Changing a minibinder against a PepSY domain

The target is a PepSY domain-containing protein from Thermaceae.

Target sequence: MVGLWLVAFASPLLHIEQAVKLAQNHLGQPYEPYKVEFKLDKSPPYLEVRLGGWEIWVEARTGQIFRVRPKPPPPHTREAHLPFSQALQLATASLGTVEKLELKPKPKERLLVWEAKTGRREIWIEARTGQIVLRR

Starting minibinder sequence: MTPAEELARAVRELRRRLAREDPRGVYEAVRDALRAAARERGEPPPESVDFDDPRVSRLMLRVLSRLDTRQRARFFRLFPEYLEREAQ

Structure prediction before any mutation:
């Protein structure tokens, strides 16, 4: 038992794509996520994955799913043309490391965006076109 | 009946309800399976299927581990539909 624990403890962080695939496999559904976020300040550290009508927590180093709960998707999740996988590629190209990617309405700006964050950096990718419309 | 046998019976009923694709029947079978899983662990049975409670989520993962991939897929599709109806 100790040996398996030690190997898992030494593992690097999962990539977002790996966590999404694990969540999809667990659900038996190829849902595109509308939110993935690293929660590295938690014990254990995990990725929060929201897809379909579910929120799934995936341990960040082991890939063990340790929480499932129903989470109704917001209505705006049906309005995005750009899928999560493409938004992630664009966000990675711009930010390098992506800690959070979430489909969000911006009502003041009258936009629907993929909001991507790492550290204090943030970009908005317009959800219909894939155009980066904000960097900060 | 032992707690392990009670859990096995509750999981068999859940499988039957999933095959019938009856969201209310699935909800009831899930509730019963969670209660059986709690008893198997020597814990008080949950009163309801409140997934905001981390203990309920943990028990559900134990129940889901006894389902095959097709049965899990049906659960994940059907169970939110029942919750949406109850919220209305």
């Amino acid at each position: 038992m100790v040996g398996l624990w030690l190997v898992a403890f030494a593992s690097p962080l999962l990539h977002i794509e790996q966590a999404v695939k694990l969540a999809q496999n667990h659900l038996g559904q190829p849902y595109e996520p509308y939110k993935v976020e690293f929660k590295l300040d938690k014990s254990p550290p995990y990725l929060e994955v929201r897809l379909g009508g579910w929120e799934i927590w995936v341990e960040a180093r082991t890939g063990q799913i340790f929480r499932v709960r129903p989470k109704p998707p917001p209505p705006h999740t049906r309005e995005a043309h750009l899928p999560f996988s493409q938004a992630l590629q664009l966000a990675t190209a711009s930010l390098g490391t992506v800690e959070k990617l979430e489909l969000k309405p911006k009502p003041k700006e009258r936009l629907l965006v993929w909001e991507a964050k790492t550290g204090r950096r943030e970009i908005w990718i317009e959800a219909r076109t894939g155009q980066i419309v904000l960097r900060r | 009946m032992t707690p392990a046998e009670e859990l096995a019976r509750a999981v068999r009923e859940l499988r039957r309800r999933l095959a019938r694709e009856d969201p209310r029947g699935v909800y009831e079978a899930v509730r019963d399976a969670l209660r059986a899983a709690a008893r198997e662990r020597g814990e008080p049975p949950p009163e309801s299927v409140d997934f905001d409670d981390p203990r309920v989520s943990r028990l559900m993962l134990r129940v889901l581990s006894r389902l095959d991939t097709r049965q899990r897929a049906r659960f994940f599709r059907l169970f939110p539909e029942y919750l949406e109806r109850e919220a209305q």

All structures and changes in binding described here are computed predictions, not measurements.

What does p.Phe76Tyr do to the starting design, our first baseline? The binder's Phe76, in helix 4, rests against target His26, Leu27 and Trp54 and hydrogen-bonds to Trp54 through its backbone. The variant ranks worse. Tyr76 keeps no lasting contact, and binder Phe51, Phe79 and Leu83 also lose interactions. The added hydroxyl may be hard to accommodate with the binder seated as it is.

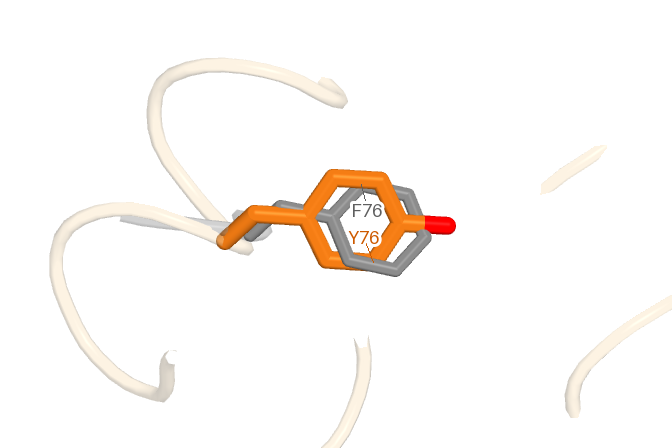
The p.Phe76Tyr site, with the old binder laid onto the new pose, the old side chain gray and the new one orange; no target residue (blue in close-ups) is near enough to be drawn. Dashes in these pictures mark polar contacts in a single prediction; the discussion ignores those that don't recur across predictions.

How does p.Ala73Asn fare, given that the binder's Ala73, in helix 4, lies against target Gly28? It is expected to hurt. Asn73 touches Gly28 and Gln29 and hydrogen-bonds to both, so the contacts do not explain the result. Perhaps a larger side chain keeps the helix from settling close to this target loop.

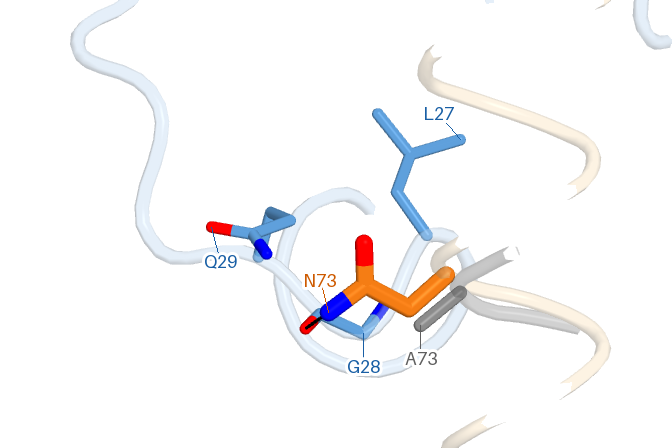
p.Ala73Asn beside target Leu27, Gly28 and Gln29.

What about p.Ser57Leu + p.Phe76Tyr? The binder's Ser57, in helix 3, hydrogen-bonds to the backbone of target Val68, while Phe76 touches His26, Leu27 and Trp54. This variant ranks far worse, with no reliable placement on the target. Leucine's side chain cannot make serine's hydrogen bond, which plausibly adds to the cost already seen with the tyrosine.

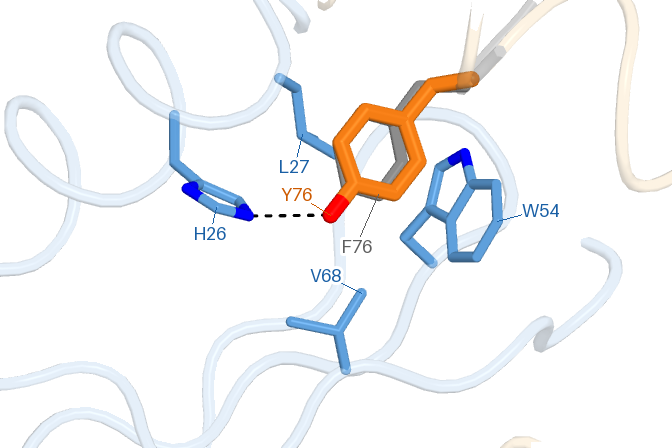
The p.Phe76Tyr part of the variant, with target His26, Leu27, Trp54 and Val68.

The binder's Arg72, in helix 4, hydrogen-bonds to the backbone of target His26. What follows from p.Arg72Leu? The change is expected to hurt badly, and the complex can no longer be modelled with confidence. Leucine is shorter and has no side-chain donor, suggesting that arginine's long polar reach helps anchor this helix.

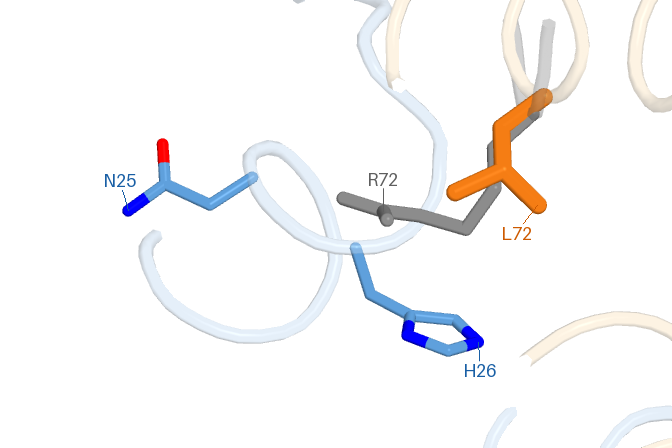
p.Arg72Leu near target Asn25 and His26.

Binder Phe75 and Phe76 both touch target Trp54, and Phe76 also meets His26 and Leu27. Where does p.Phe75Tyr + p.Phe76Leu rank? It ranks far worse than the baseline, and its binding arrangement is uncertain. An added hydroxyl and a lost ring could each disturb the fit around the tryptophan, and their effects cannot be separated.

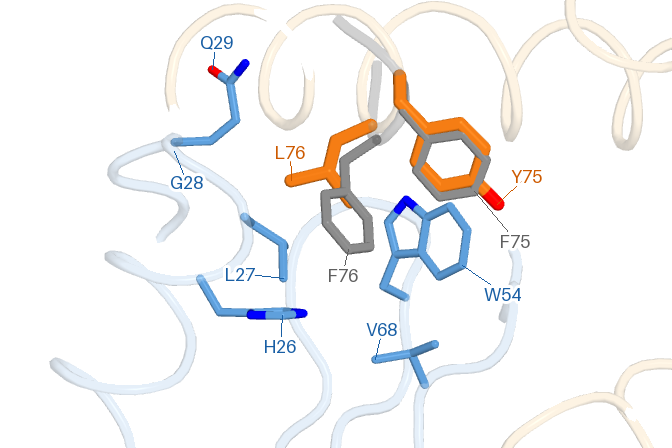
p.Phe75Tyr + p.Phe76Leu laid onto the baseline pose, with target residues including His26, Leu27 and Trp54.

What happens with p.Leu64Gln + p.Phe75Asn? The binder's Leu64, in helix 3, only grazes target His26 and Val68, while Phe75 leans on Trp54. The pair is expected to hurt a great deal. Neither new residue holds a contact, although binder Met60 now reaches Val68. Two polar amides probably make poor cover for a largely nonpolar patch.

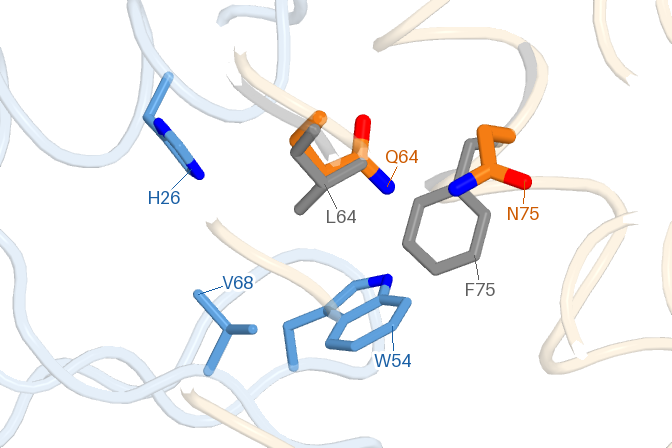
p.Leu64Gln + p.Phe75Asn with target His26, Trp54 and Val68.

Binder Leu61, in helix 3, nestles against target Ile65, Phe66 and Val68, and Leu64 brushes His26 and Val68. How does p.Leu61Arg + p.Leu64Met compare? It ranks worse. The binder adopts a different pose, in which neither new residue stays in touch with the target. A charge among these hydrophobic residues is the likelier cause, though methionine may contribute.

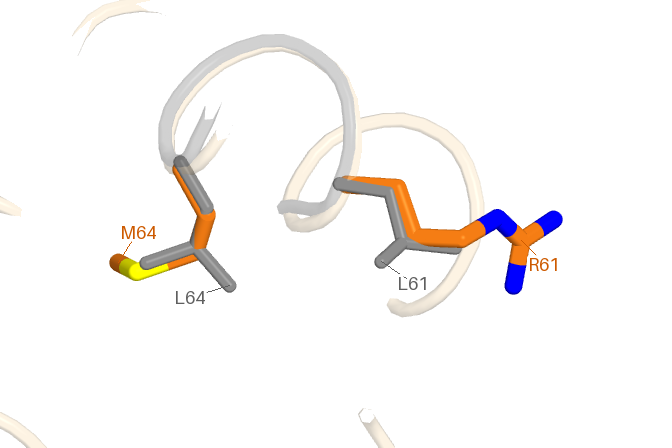
The p.Leu61Arg + p.Leu64Met sites, with the old binder laid onto the new pose and no target residue near enough to be drawn.

What is the effect of p.Asp52Gln + p.Phe75Met? Asp52, in a binder loop, forms a salt bridge with target Arg69 and a backbone hydrogen bond with target Arg67, and Phe75 touches Trp54. The variant ranks far worse and yields no trustworthy pose. Losing the negative charge, the aromatic ring or both could be responsible.

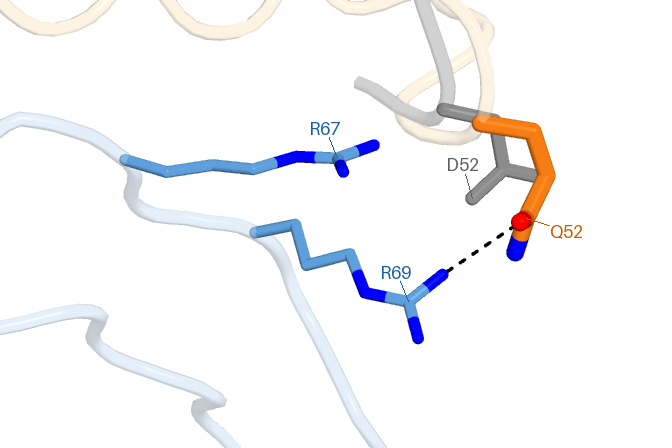
The p.Asp52Gln part of the variant, with target Arg67 and Arg69.

And p.Asp52Ser + p.Leu83Ala? Here the same aspartate, partner of target Arg69, changes along with binder Leu83, which meets target Pro70 from helix 4. The combination is expected to hurt severely, and its position on the target is unresolved. Serine cannot form the salt bridge and alanine offers less nonpolar surface, so either may be at fault.

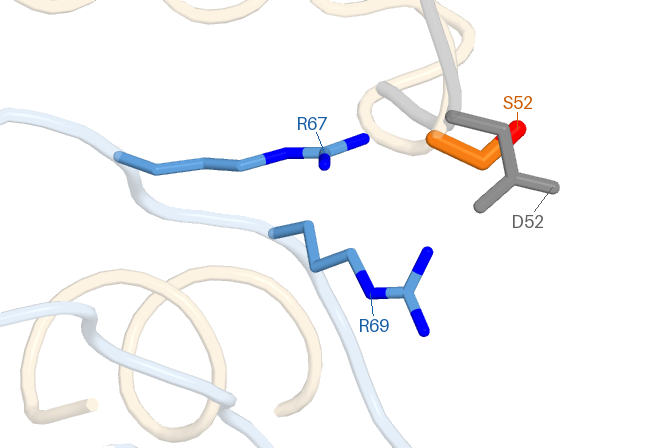
The p.Asp52Ser part of the variant laid onto the baseline pose, with target Arg67 and Arg69.

Binder Leu61 covers target Ile65, Phe66 and Val68, and Ala73 adjoins Gly28. What does p.Leu61Arg + p.Ala73Val give? The result ranks far worse, without a dependable model of the complex. Arginine again brings charge to a greasy patch, and branched valine may crowd the target loop, but neither is tested alone.

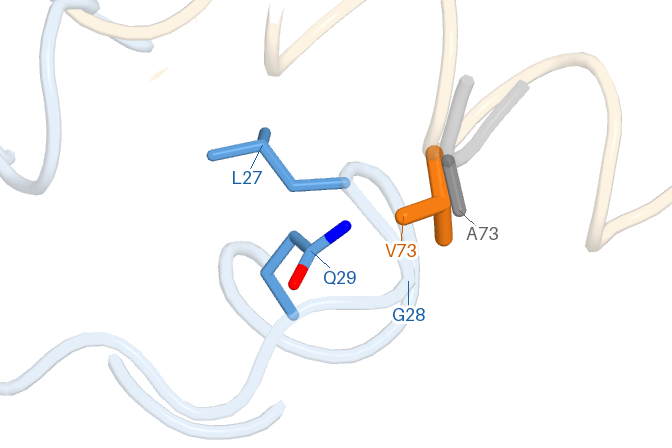
The p.Ala73Val part of the variant laid onto the baseline pose, with target Leu27, Gly28 and Gln29.

How does p.Ala73Gln + p.Phe76Trp fare, with binder Ala73 next to target Gly28 and Phe76 set among His26, Leu27 and Trp54? It is expected to hurt heavily, and no convincing pose emerges. Both changes add bulk to the same face of helix 4, possibly more than the target has room for.

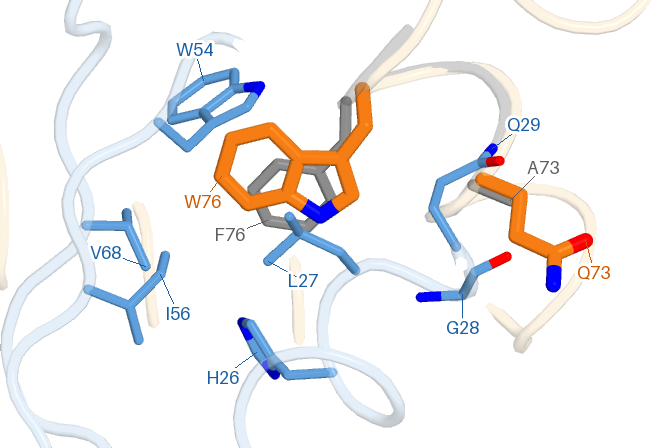
p.Ala73Gln + p.Phe76Trp laid onto the baseline pose, with target residues including His26, Leu27, Gly28, Gln29 and Trp54.

What comes of p.Thr69Arg + p.Ala73Gly? The binder's Thr69, in helix 4, has no persistent contact, while Ala73 touches target Gly28. This variant ranks better, and both changes enter the baseline. Binder Arg69 hydrogen-bonds to target Asn25 and lies against Gly28, while the backbone of Gly73 hydrogen-bonds to Gln29 and to the backbone of Leu27. Binder Leu64 and Arg72 now press on His26, though Phe79 lets go of Pro70. Glycine may allow a closer approach while arginine adds reach, but the credit belongs to the pair.

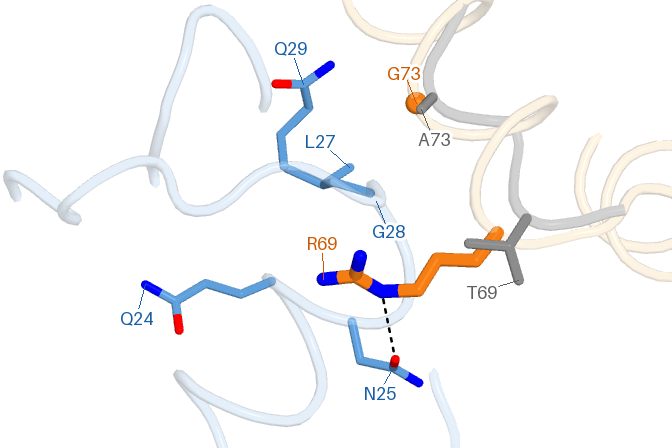
p.Thr69Arg + p.Ala73Gly with target Gln24, Asn25, Leu27, Gly28 and Gln29.

Binder Ser57 hydrogen-bonds to the backbone of target Val68. What does p.Ser57Asn do? It is expected to help, and it is carried forward. Asn57 keeps that bond and also rests against target Arg67. Binder Asp52 trades its backbone bond to Arg67 for a salt bridge, while Leu61 loses touch with Arg67 and Leu64 with His26. Asparagine probably suits the exposed strand backbone because it adds surface while still offering a hydrogen bond, which leucine could not.

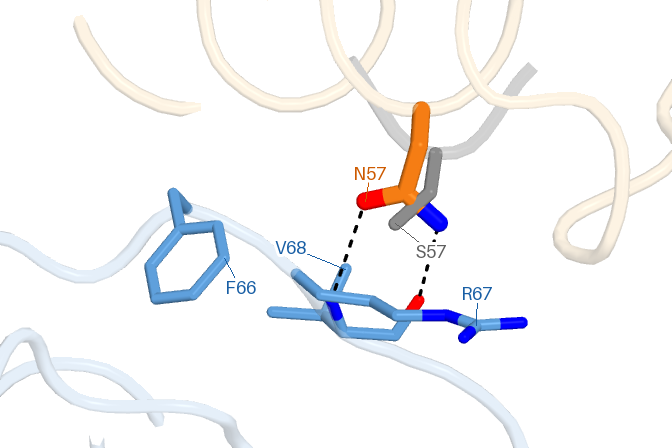
p.Ser57Asn with target Phe66, Arg67 and Val68.

Where does p.Phe76Tyr + p.Pro80Leu rank against this baseline? Binder Phe76 touches target His26, Leu27 and Trp54, and Pro80, further along helix 4, also touches Trp54. The variant ranks far better and becomes the baseline. Tyr76 retains the old contacts, including the backbone bond to Trp54, adds a hydrogen bond to His26 and reaches Val68. Leu80 covers Gly53 as well as Trp54, and Asn57 now lies against Val68.

Tyrosine was unfavorable in the starting design, so its surroundings appear to matter. Replacing proline may relax the helix enough to seat the hydroxyl, or the changes already adopted may have prepared the site. Neither new change is tested alone on this background.

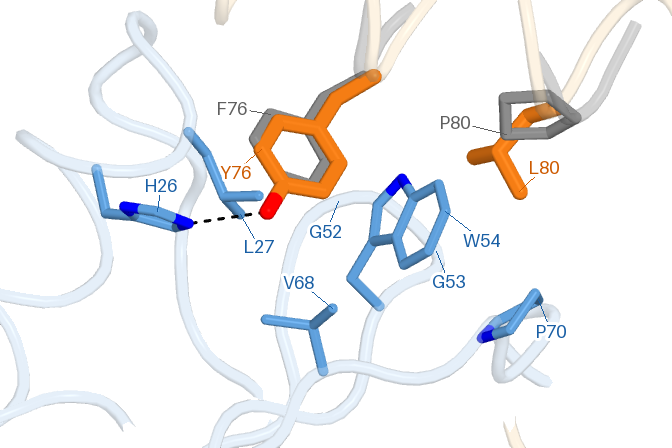
p.Phe76Tyr + p.Pro80Leu with target residues including His26, Leu27, Gly53, Trp54 and Val68.

With binder Leu80 lying over target Gly53 and Trp54, what follows from p.Leu80Asp? This change is expected to hurt greatly. Asp80 only skims Trp54, and Tyr76 loses its backbone bond to that residue. A short, charged side chain is probably a poor partner for the broad tryptophan ring, which both proline and leucine could meet with nonpolar surface.

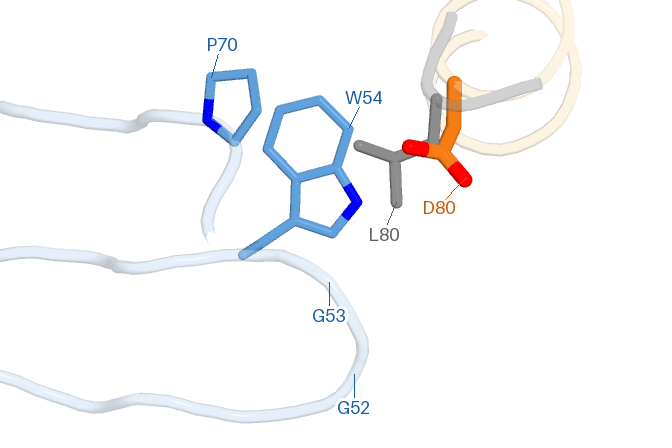
p.Leu80Asp with target Gly52, Gly53, Trp54 and Pro70.

What about p.Ser48Glu + p.Phe51Leu, both in a binder loop? Ser48 makes no regular contact, whereas Phe51 touches target Trp54, Val68, Arg69 and Pro70. The variant ranks about the same and is not adopted. Glu48 remains unengaged, and Leu51 keeps only Trp54. The contacts do not explain the even result, though nonpolar cover of the tryptophan may be what matters most here.

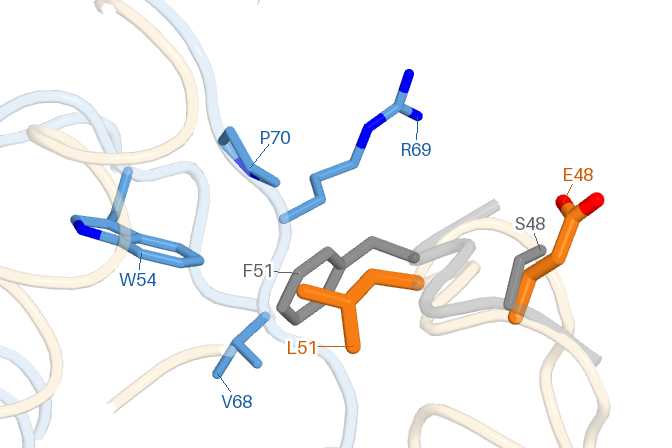
p.Ser48Glu + p.Phe51Leu with target Trp54, Val68, Arg69 and Pro70.

The binder's Pro54, in helix 3, has no sustained contact with the target. How does p.Pro54Asp compare? It is expected to make little difference, and the baseline stays. Asp54 forms a salt bridge with target Arg67 and binder Asp52 regains its backbone bond there, but Asn57 no longer lies against Val68. The gains and the loss may cancel, and a salt bridge exposed to water often adds little.

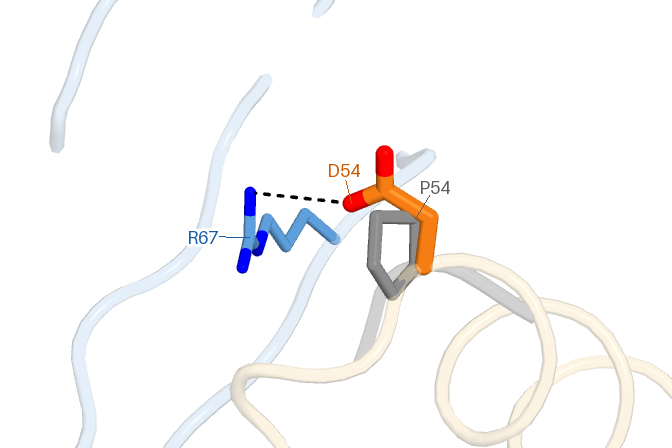
p.Pro54Asp beside target Arg67.

What does p.Phe51Tyr + p.Arg69Pro do? Binder Phe51 touches target Trp54, Val68, Arg69 and Pro70, while the binder's own Arg69 lies against target Gly28. The variant ranks far worse. Tyr51 retains only Pro70, and Pro69 hardly reaches Asn25 and Gly28. Binder Asn57 and Leu61 lose their close fit to Val68, and Tyr76 loses its backbone bond to Trp54. The hydroxyl may displace the ring from the tryptophan, and proline lacks arginine's reach, so either could loosen the interface.

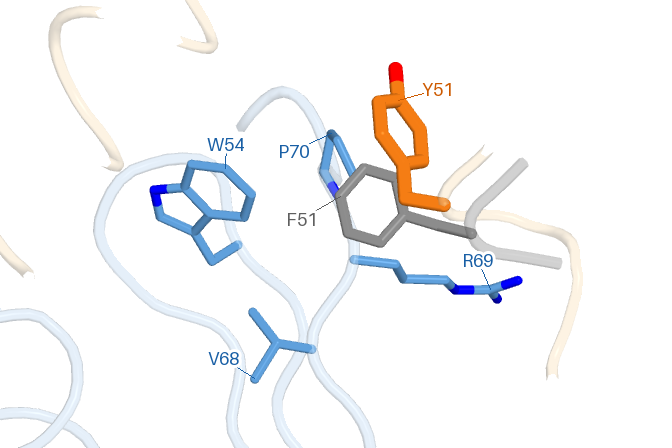
The p.Phe51Tyr part of the variant, with target Trp54, Val68, Arg69 and Pro70.

The best design overall carries p.Ser57Asn + p.Thr69Arg + p.Ala73Gly + p.Phe76Tyr + p.Pro80Leu. It ranks far better than the start, and its interface is predicted with confidence.

Final sequence: MTPAEELARAVRELRRRLAREDPRGVYEAVRDALRAAARERGEPPPESVDFDDPRVNRLMLRVLSRLDRRQRGRFYRLFLEYLEREAQ

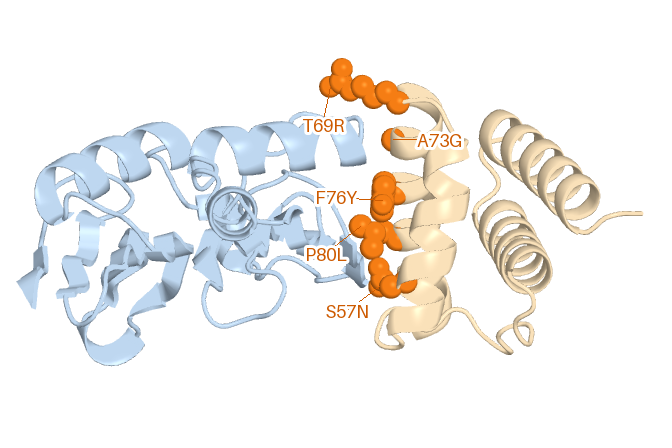
The whole final complex, with the target pale blue, the binder pale orange and the side chains that differ from the start shown as orange spheres.

The predictions favor a binder that surrounds target Trp54 with nonpolar surface, supplied here by Phe51, Tyr76, Phe79 and Leu80. Binder Leu61 extends that cover to target Ile65, Phe66 and Val68, and Leu83 extends it to Pro70. Leucine appears tolerable at binder position 51. Tyrosine at 76, bonded to target His26, is favored only in the company of Leu80 and the earlier adopted changes.

Around this core, they favor polar side chains that reach the target's backbone: asparagine at binder position 57 for Val68, and arginine at 72 for Asn25 and His26. Binder Asp52 pairs with target Arg69, and the binder's Arg69 together with Gly73 suits the loop at target Gly28.

The clearest things to avoid are a negative charge at binder position 80, leucine in place of Arg72 and a larger side chain such as asparagine at 73. Paired changes also caution against arginine at 61, losing the charge at 52 and replacing Phe75. Extra hydrogen bonds or salt bridges do not by themselves guarantee better predicted binding.